Side-chain swaps in a minibinder against small ribosomal subunit protein uS7

Target, small ribosomal subunit protein uS7: MRRRRAKIRQIAPDPVYGDVLVAKFINKIMWDGKKTVAQKIVYRAFDYIKQKLGKDPLEVFKQAVENVKPVLEVRPRRVGGATYQVPIEVQEPRRTSLALKWIIEAARAKKGKPMYLKLGEELIAAYQGTGAAIKKRDDVHKMAEANRAFAHLRW

Starting binder: SEEIRRLVEDIAALLEEFGNPYSEEFIRRLRRFAAAGGTSEQLQKIHNAIILKFDLTKAQFRRLVAAFKDAMEAVLEYEERHH

Computed backbone of the complex, before any changes:
Amino acid sequence: MRRRRAKIRQIAPDPVYGDVLVAKFINKIMWDGKKTVAQKIVYRAFDYIKQKLGKDPLEVFKQAVENVKPVLEVRPRRVGGATYQVPIEVQEPRRTSLALKWIIEAARAKKGKPMYLKLGEELIAAYQGTGAAIKKRDDVHKMAEANRAFAHLRW
Amino acid sequence: SEEIRRLVEDIAALLEEFGNPYSEEFIRRLRRFAAAGGTSEQLQKIHNAIILKFDLTKAQFRRLVAAFKDAMEAVLEYEERHH
């Protein structure tokens, strides 16, 4: 084999919606192998979304993730004796991974309610183009814009 | 160096002009940076914090970025010469 072809790491779809992105989301929420707890949190959050918006929660979730996905980020690059912050386009699968991470972190930062409700509220906000995950994406894009002078150093 | 200190004072003048509630805090941080002969990494952290905490207009943002670019380039050139 001319290359060490890694097996395609497609995880199994989630058991309720049959969706790979939902499965990835459950896995990122999961702590210490407690998949059943993570599943309950996600499925209860989706039930909340359906109750609150009257929309298919899978479609809301997918749109929320698309809204949070970054286009640009800065990465450090060492050139000579100095380290520069260089704006770089973000490619899949990292775009999806960051969006899921930021939604989860934004939900966890909320106070005074169970996790499924924190997550449902954050997903609704991101679906509507608002919320802390969207603000994180915007901040990441501001950093990339602020360092545009170093764009010629990208790789 | 004298050039870096001058360029940092240009940034401080912009922050004073902007009149943001955080301006005095960041002016002090910039002056400590210049007095200590700080690194490009330290200056970058100050820049990032200002961009995230200040609600800058487009014009203010462009002016700030230009002033930081000048200061950052001077610090990076110093680091390239001196390790």

The structures and binding effects described here may be plausible, but all were computed rather than measured.

1. The first candidate, Q44K, replaced a glutamine in binder helix 3 that lay against target Gln85. The modelled interaction became weaker than that of the starting design, which remained the baseline. No reliable pose emerged; perhaps a charged lysine suited this site less than a neutral amide.

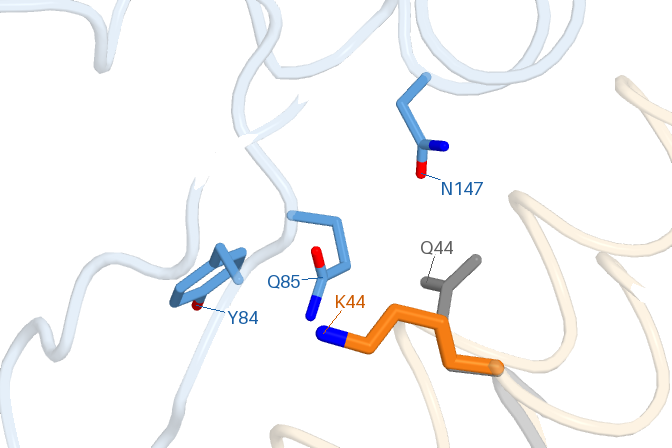
Q44K laid onto the baseline pose near target Tyr84, Gln85 and Asn147, with the old side chain gray, the new one orange and target residues blue. In every panel, a dashed line is a polar contact in that particular model; the text follows the consensus of the predictions, so the two can differ.

2. N48W put tryptophan in place of a helix 3 asparagine that touched target Met143. This weakened the modelled interaction and left the binder's placement uncertain. Methionine often pairs well with aromatic rings, but the indole may have been too large.

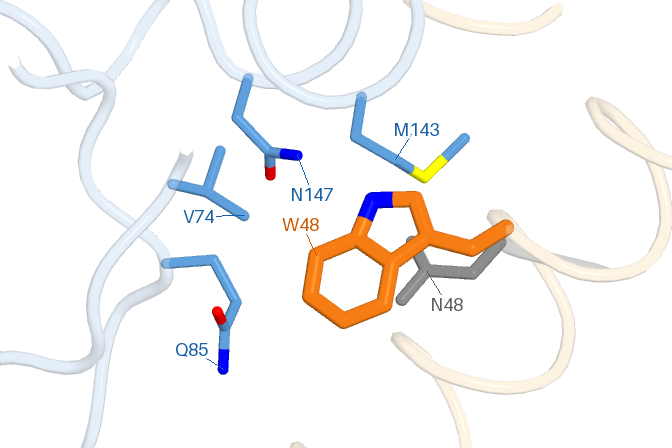
N48W overlaid on the baseline pose, with target Val74, Gln85, Met143 and Asn147.

3. N48F offered target Met143 a phenylalanine at the same position. Again the modelled interaction was weaker, with no dependable pose. Both results suggested a preference for a small, polar side chain here.

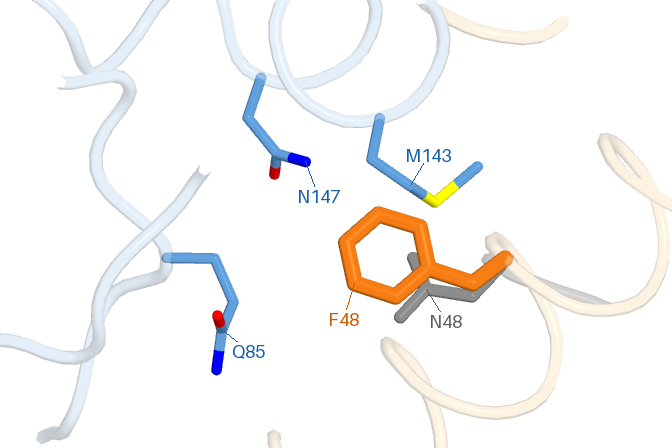
N48F overlaid on the baseline pose, with target Gln85, Met143 and Asn147.

4. Q44Y + N48F + I51W placed aromatic rings along helix 3, where the old residues had met target Gln85, Lys142 and Met143. The result was a weaker modelled interaction and an unsettled pose. Crowding was a possible cause, although N48F had already been unfavorable alone.

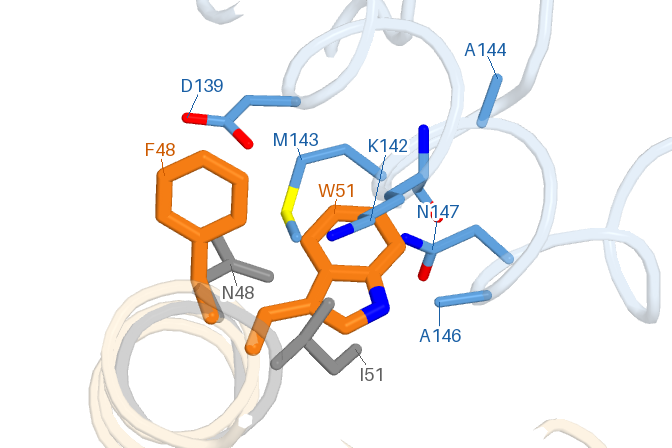
I51W and N48F on the baseline pose, near target Lys142, Met143, Ala146 and Asn147.

5. In helix 4, L76W enlarged a leucine that rested on target Tyr84 and Phe150. The modelled interaction weakened, and no trustworthy contacts could be assigned. The rigid indole may have fitted poorly beside those two rings.

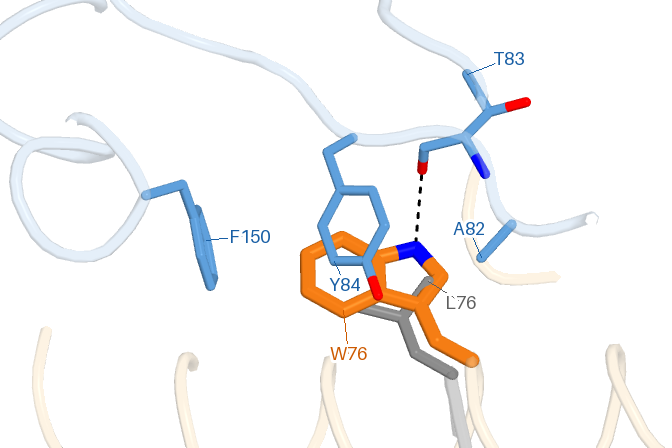
L76W with target Ala82, Thr83, Tyr84 and Phe150.

6. S40T added a methyl group to a helix 3 serine that only grazed target Thr83. The candidate had a weaker modelled interaction and no clear placement. So marginal an original contact did little to explain this, though threonine's branching is less favorable in a helix.

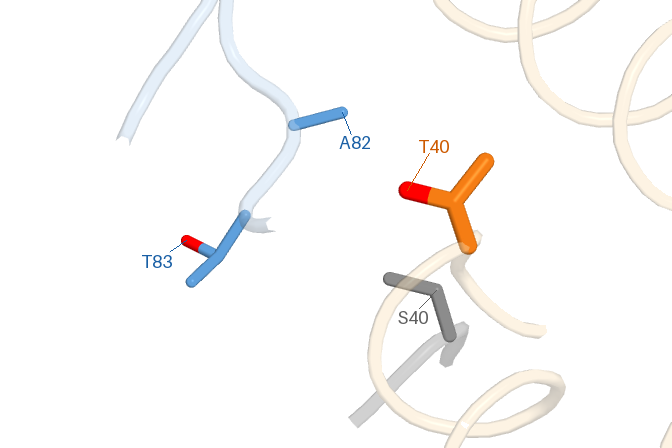
S40T with target Ala82 and Thr83.

7. L15I exchanged a helix 1 leucine, which had no persistent target contact, for its isomer. The modelled interaction became far stronger, and this candidate became the baseline. Ile15 made no steady contact either, but the pose shifted. Binder Ser40 now hydrogen-bonded to target Tyr84, while binder Glu41 met target Ala82 and hydrogen-bonded to the backbone of target Thr83. Binder Leu52 left target Asp139, and binder Leu76 and Glu80 parted from target Tyr84. The swap probably acted indirectly, through the packing of the binder's helices.

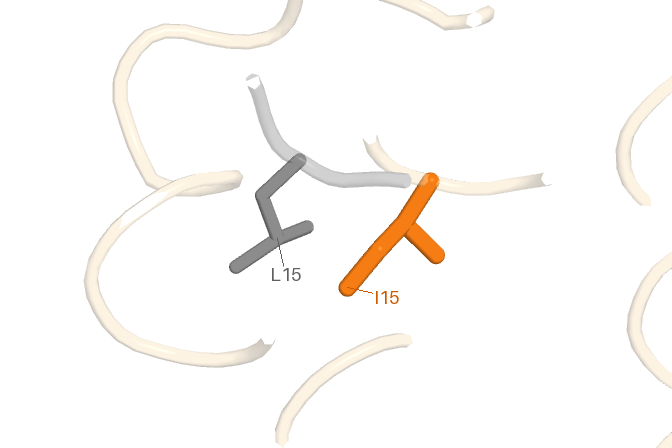
L15I, with no target residue near enough to be drawn.

8. H47F altered a helix 3 histidine that sat against target Ala146 and Phe150. A far weaker modelled interaction followed, without a reliable pose. Although both partners were nonpolar, the site may have needed histidine's smaller ring or its polar nitrogens.

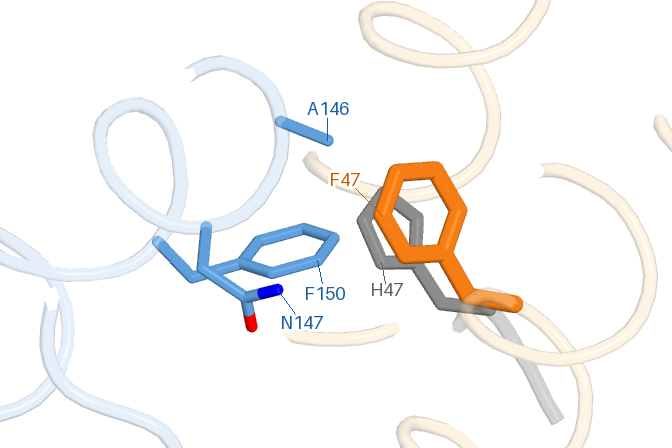
H47F with target Ala146, Asn147 and Phe150.

9. E41D + F68D + M72A shortened the glutamate beside target Ala82 and Thr83 and replaced two helix 4 residues covering target Phe150, of which Met72 also reached target Leu153. The modelled interaction weakened sharply, and the binder could not be placed with confidence. Losing hydrophobic cover while adding a charge was a likely cause, but the swaps were not tested separately.

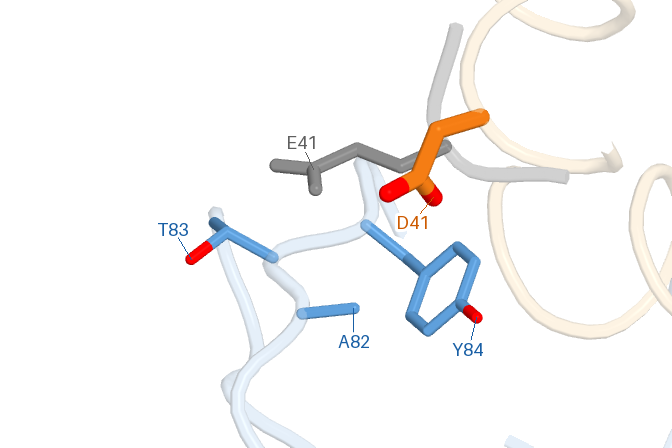
E41D on the baseline pose, with target Ala82, Thr83 and Tyr84.

10. E41N changed only that helix 3 glutamate, which touched target Ala82 and bonded to the backbone of target Thr83. The modelled interaction was much weaker. Asn41 kept the hydrogen bond and touched target Ala82 and Tyr84, but binder Gln44 lost its packing against target Gln85. Glutamate's reach or charge may have helped align the helix with this target strand.

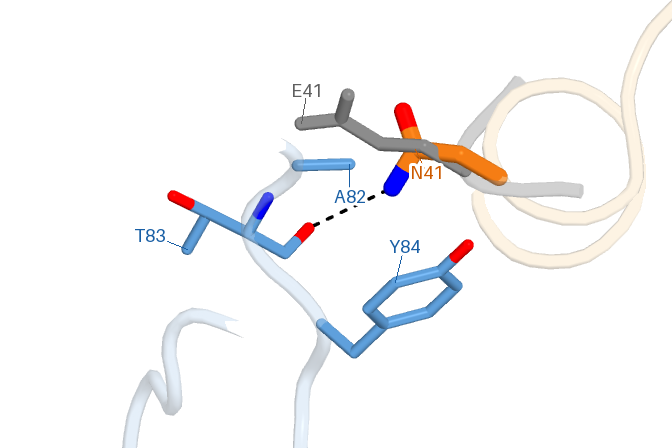
E41N with target Ala82, Thr83 and Tyr84.

11. S40A removed the hydroxyl that hydrogen-bonded to target Tyr84. The modelled interaction was essentially unchanged, and the baseline was kept. Ala40 rested against the tyrosine instead, while binder Met72 lost contact with target Leu153. The hydrogen bond therefore appeared dispensable.

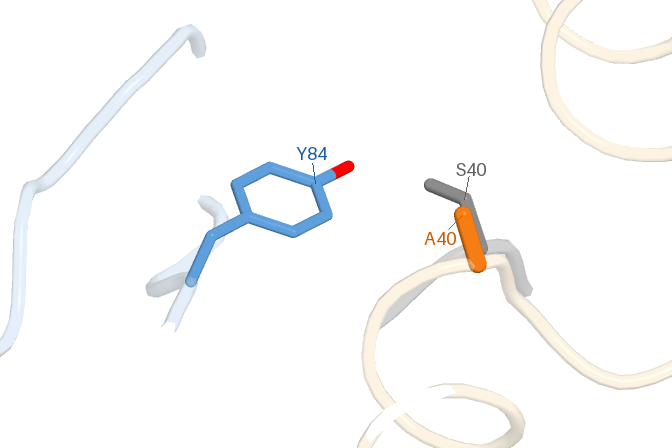
S40A with target Tyr84.

12. L76K introduced a charge where the helix 4 leucine now lay against target Leu153. This made the modelled interaction far weaker and the pose uncertain. Lysine probably made a poor partner for leucine, and nearby target Arg154 may have repelled it.

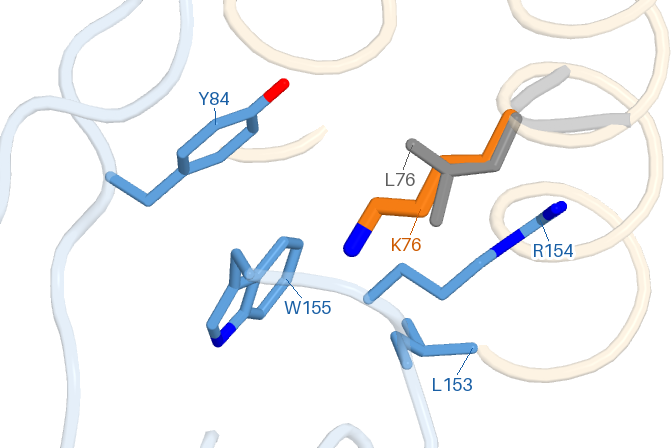
L76K on the baseline pose, with target Tyr84, Leu153, Arg154 and Trp155.

13. N20D + S40G + V65I changed a loop asparagine with no lasting target contact, the serine bonded to target Tyr84, and a helix 4 valine touching target Ala146. The modelled interaction grew stronger, and all three swaps entered the baseline. Asp20 still had no steady partner, Gly40 only brushed the tyrosine, and Ile65 kept the alanine contact. Isoleucine's extra carbon may have filled space beside that small residue, but no single swap could be credited.

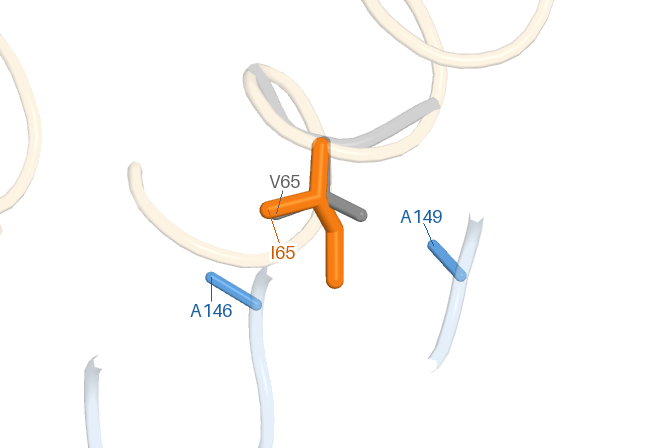
V65I with target Ala146 and Ala149.

14. The next candidate was Q44L + L52W + I65M. Binder Gln44 had lain against target Tyr84 and Gln85, hydrogen-bonding to the latter's backbone and to target Asn147; binder Leu52 had grazed target Met143, and binder Ile65 had met target Ala146. The modelled interaction became much weaker, with no settled pose. Leucine's side chain cannot form glutamine's hydrogen bonds, a plausible cause, although the other swaps may have contributed.

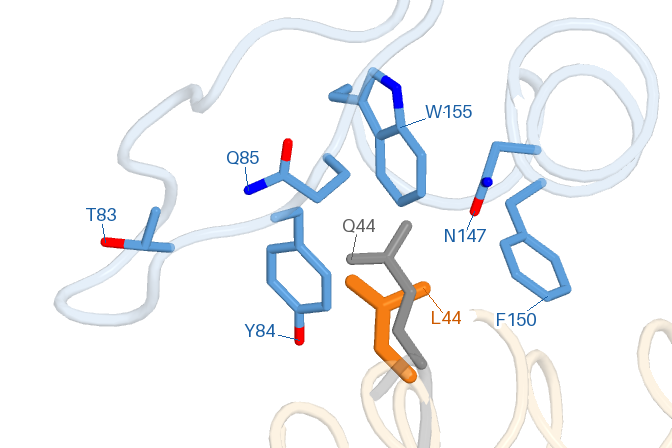
Q44L on the baseline pose, near target Tyr84, Gln85, Asn147 and Phe150.

15. E41R + E73Q + L76M reversed the charge beside target Ala82 and Thr83 and changed two helix 4 residues on target Leu153, of which Leu76 also touched target Arg154. The modelled interaction weakened greatly. Arg41 made only glancing contact, Gln73 had no steady partner, and Met76 moved to target Tyr84 and Phe150. Despite some new contacts elsewhere, binder His47 and Phe68 lost target Phe150, and binder Lys69 lost target His152. This rearranged packing may have accounted for the decline.

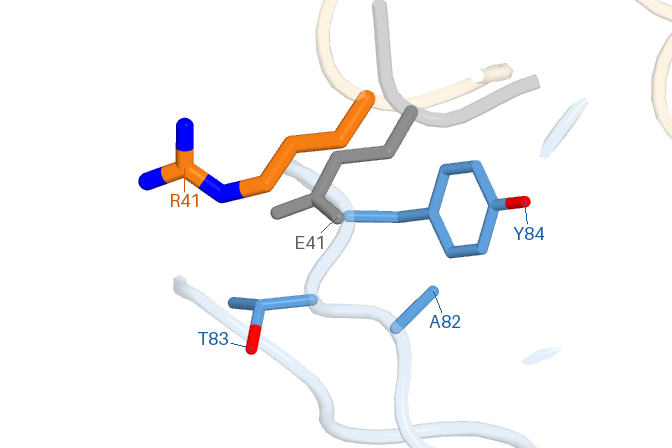
E41R with target Ala82, Thr83 and Tyr84.

16. H47Y substituted tyrosine for the histidine against target Ala146 and Phe150. The modelled interaction came out far weaker, and no dependable pose was found. As with phenylalanine, a larger ring seemed a poor substitute, even one carrying a polar hydroxyl.

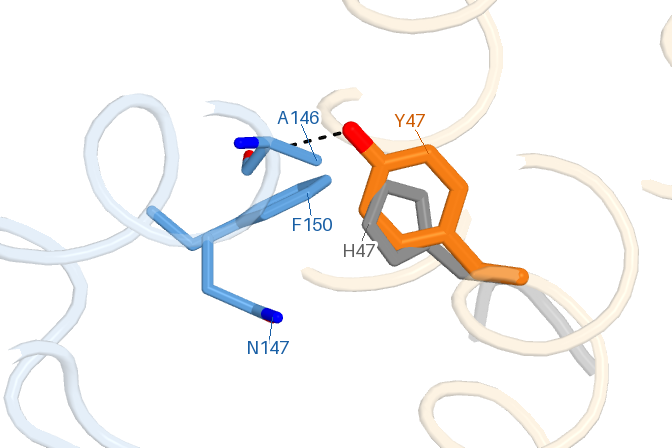
H47Y with target Ala146, Asn147 and Phe150.

17. K69D + E73Y + L76P changed the helix 4 residues that ran along target His152, Leu153 and Arg154. A large weakening of the modelled interaction resulted, with the placement unresolved. Proline may have distorted the helix, but its effect could not be separated from the charge reversal or the added ring.

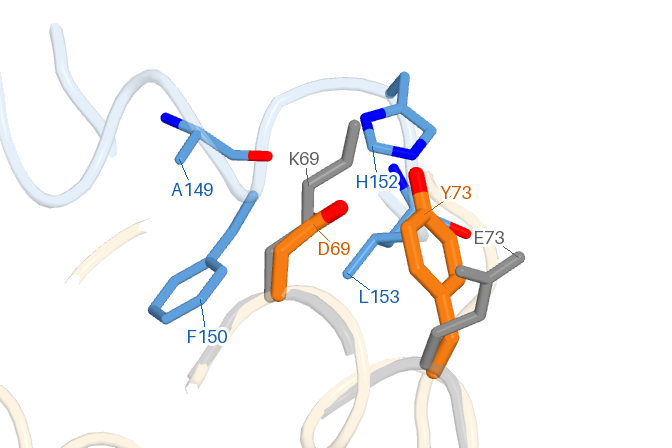
K69D and E73Y on the baseline pose, with target Ala149, Phe150, His152 and Leu153.

18. L52K replaced a helix 3 leucine that only skimmed target Met143. The modelled interaction strengthened, and the swap was kept. Lys52 touched the methionine just as lightly, so the contacts did not explain the gain. A charged side chain may simply have suited the rim of the interface better.

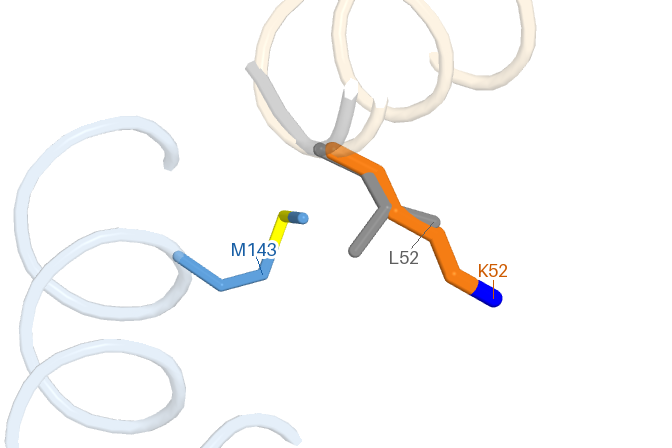
L52K with target Met143.

The best design overall was candidate 18, which carried L15I + N20D + S40G + L52K + V65I and had a far stronger modelled interaction than the starting binder.

Final binder: SEEIRRLVEDIAALIEEFGDPYSEEFIRRLRRFAAAGGTGEQLQKIHNAIIKKFDLTKAQFRRLIAAFKDAMEAVLEYEERHH

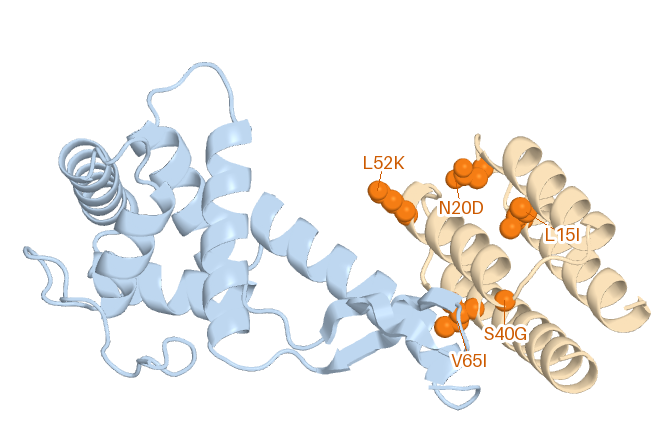
The final complex, with the target pale blue, the binder pale orange and the side chains that differ from the start as orange spheres.

In the confidently modelled final complex, binder helices 3 and 4 carried the interface. On helix 3, the predictions favored polar side chains of particular sizes: Glu41 to hydrogen-bond to the backbone of target Thr83, Gln44 to bridge the target's Gln85 backbone and Asn147, and Asn48 to bond to that same asparagine. Binder His47 supplied a compact ring against target Ala146 and Phe150.

The predictions also favored hydrophobic cover, with binder Ile51, Phe61 and Ile65 around target Ala146, binder Phe68 and Met72 on target Phe150, and binder Leu76 on target Leu153, though most of these were varied only in combination and Phe61 never was. Charged residues lined the target's terminal loop: binder Lys69 and Glu73 met target His152, and binder Glu79 formed a salt bridge with target Arg154.

Elsewhere in the binder, the predictions favored isoleucine at 15 and lysine at 52, and tolerated a very small residue at 40. They disfavored larger aromatic rings at 47 and 48, asparagine at 41 and lysine at 76, as well as threonine at 40, lysine at 44 and tryptophan at 76 in the starting design.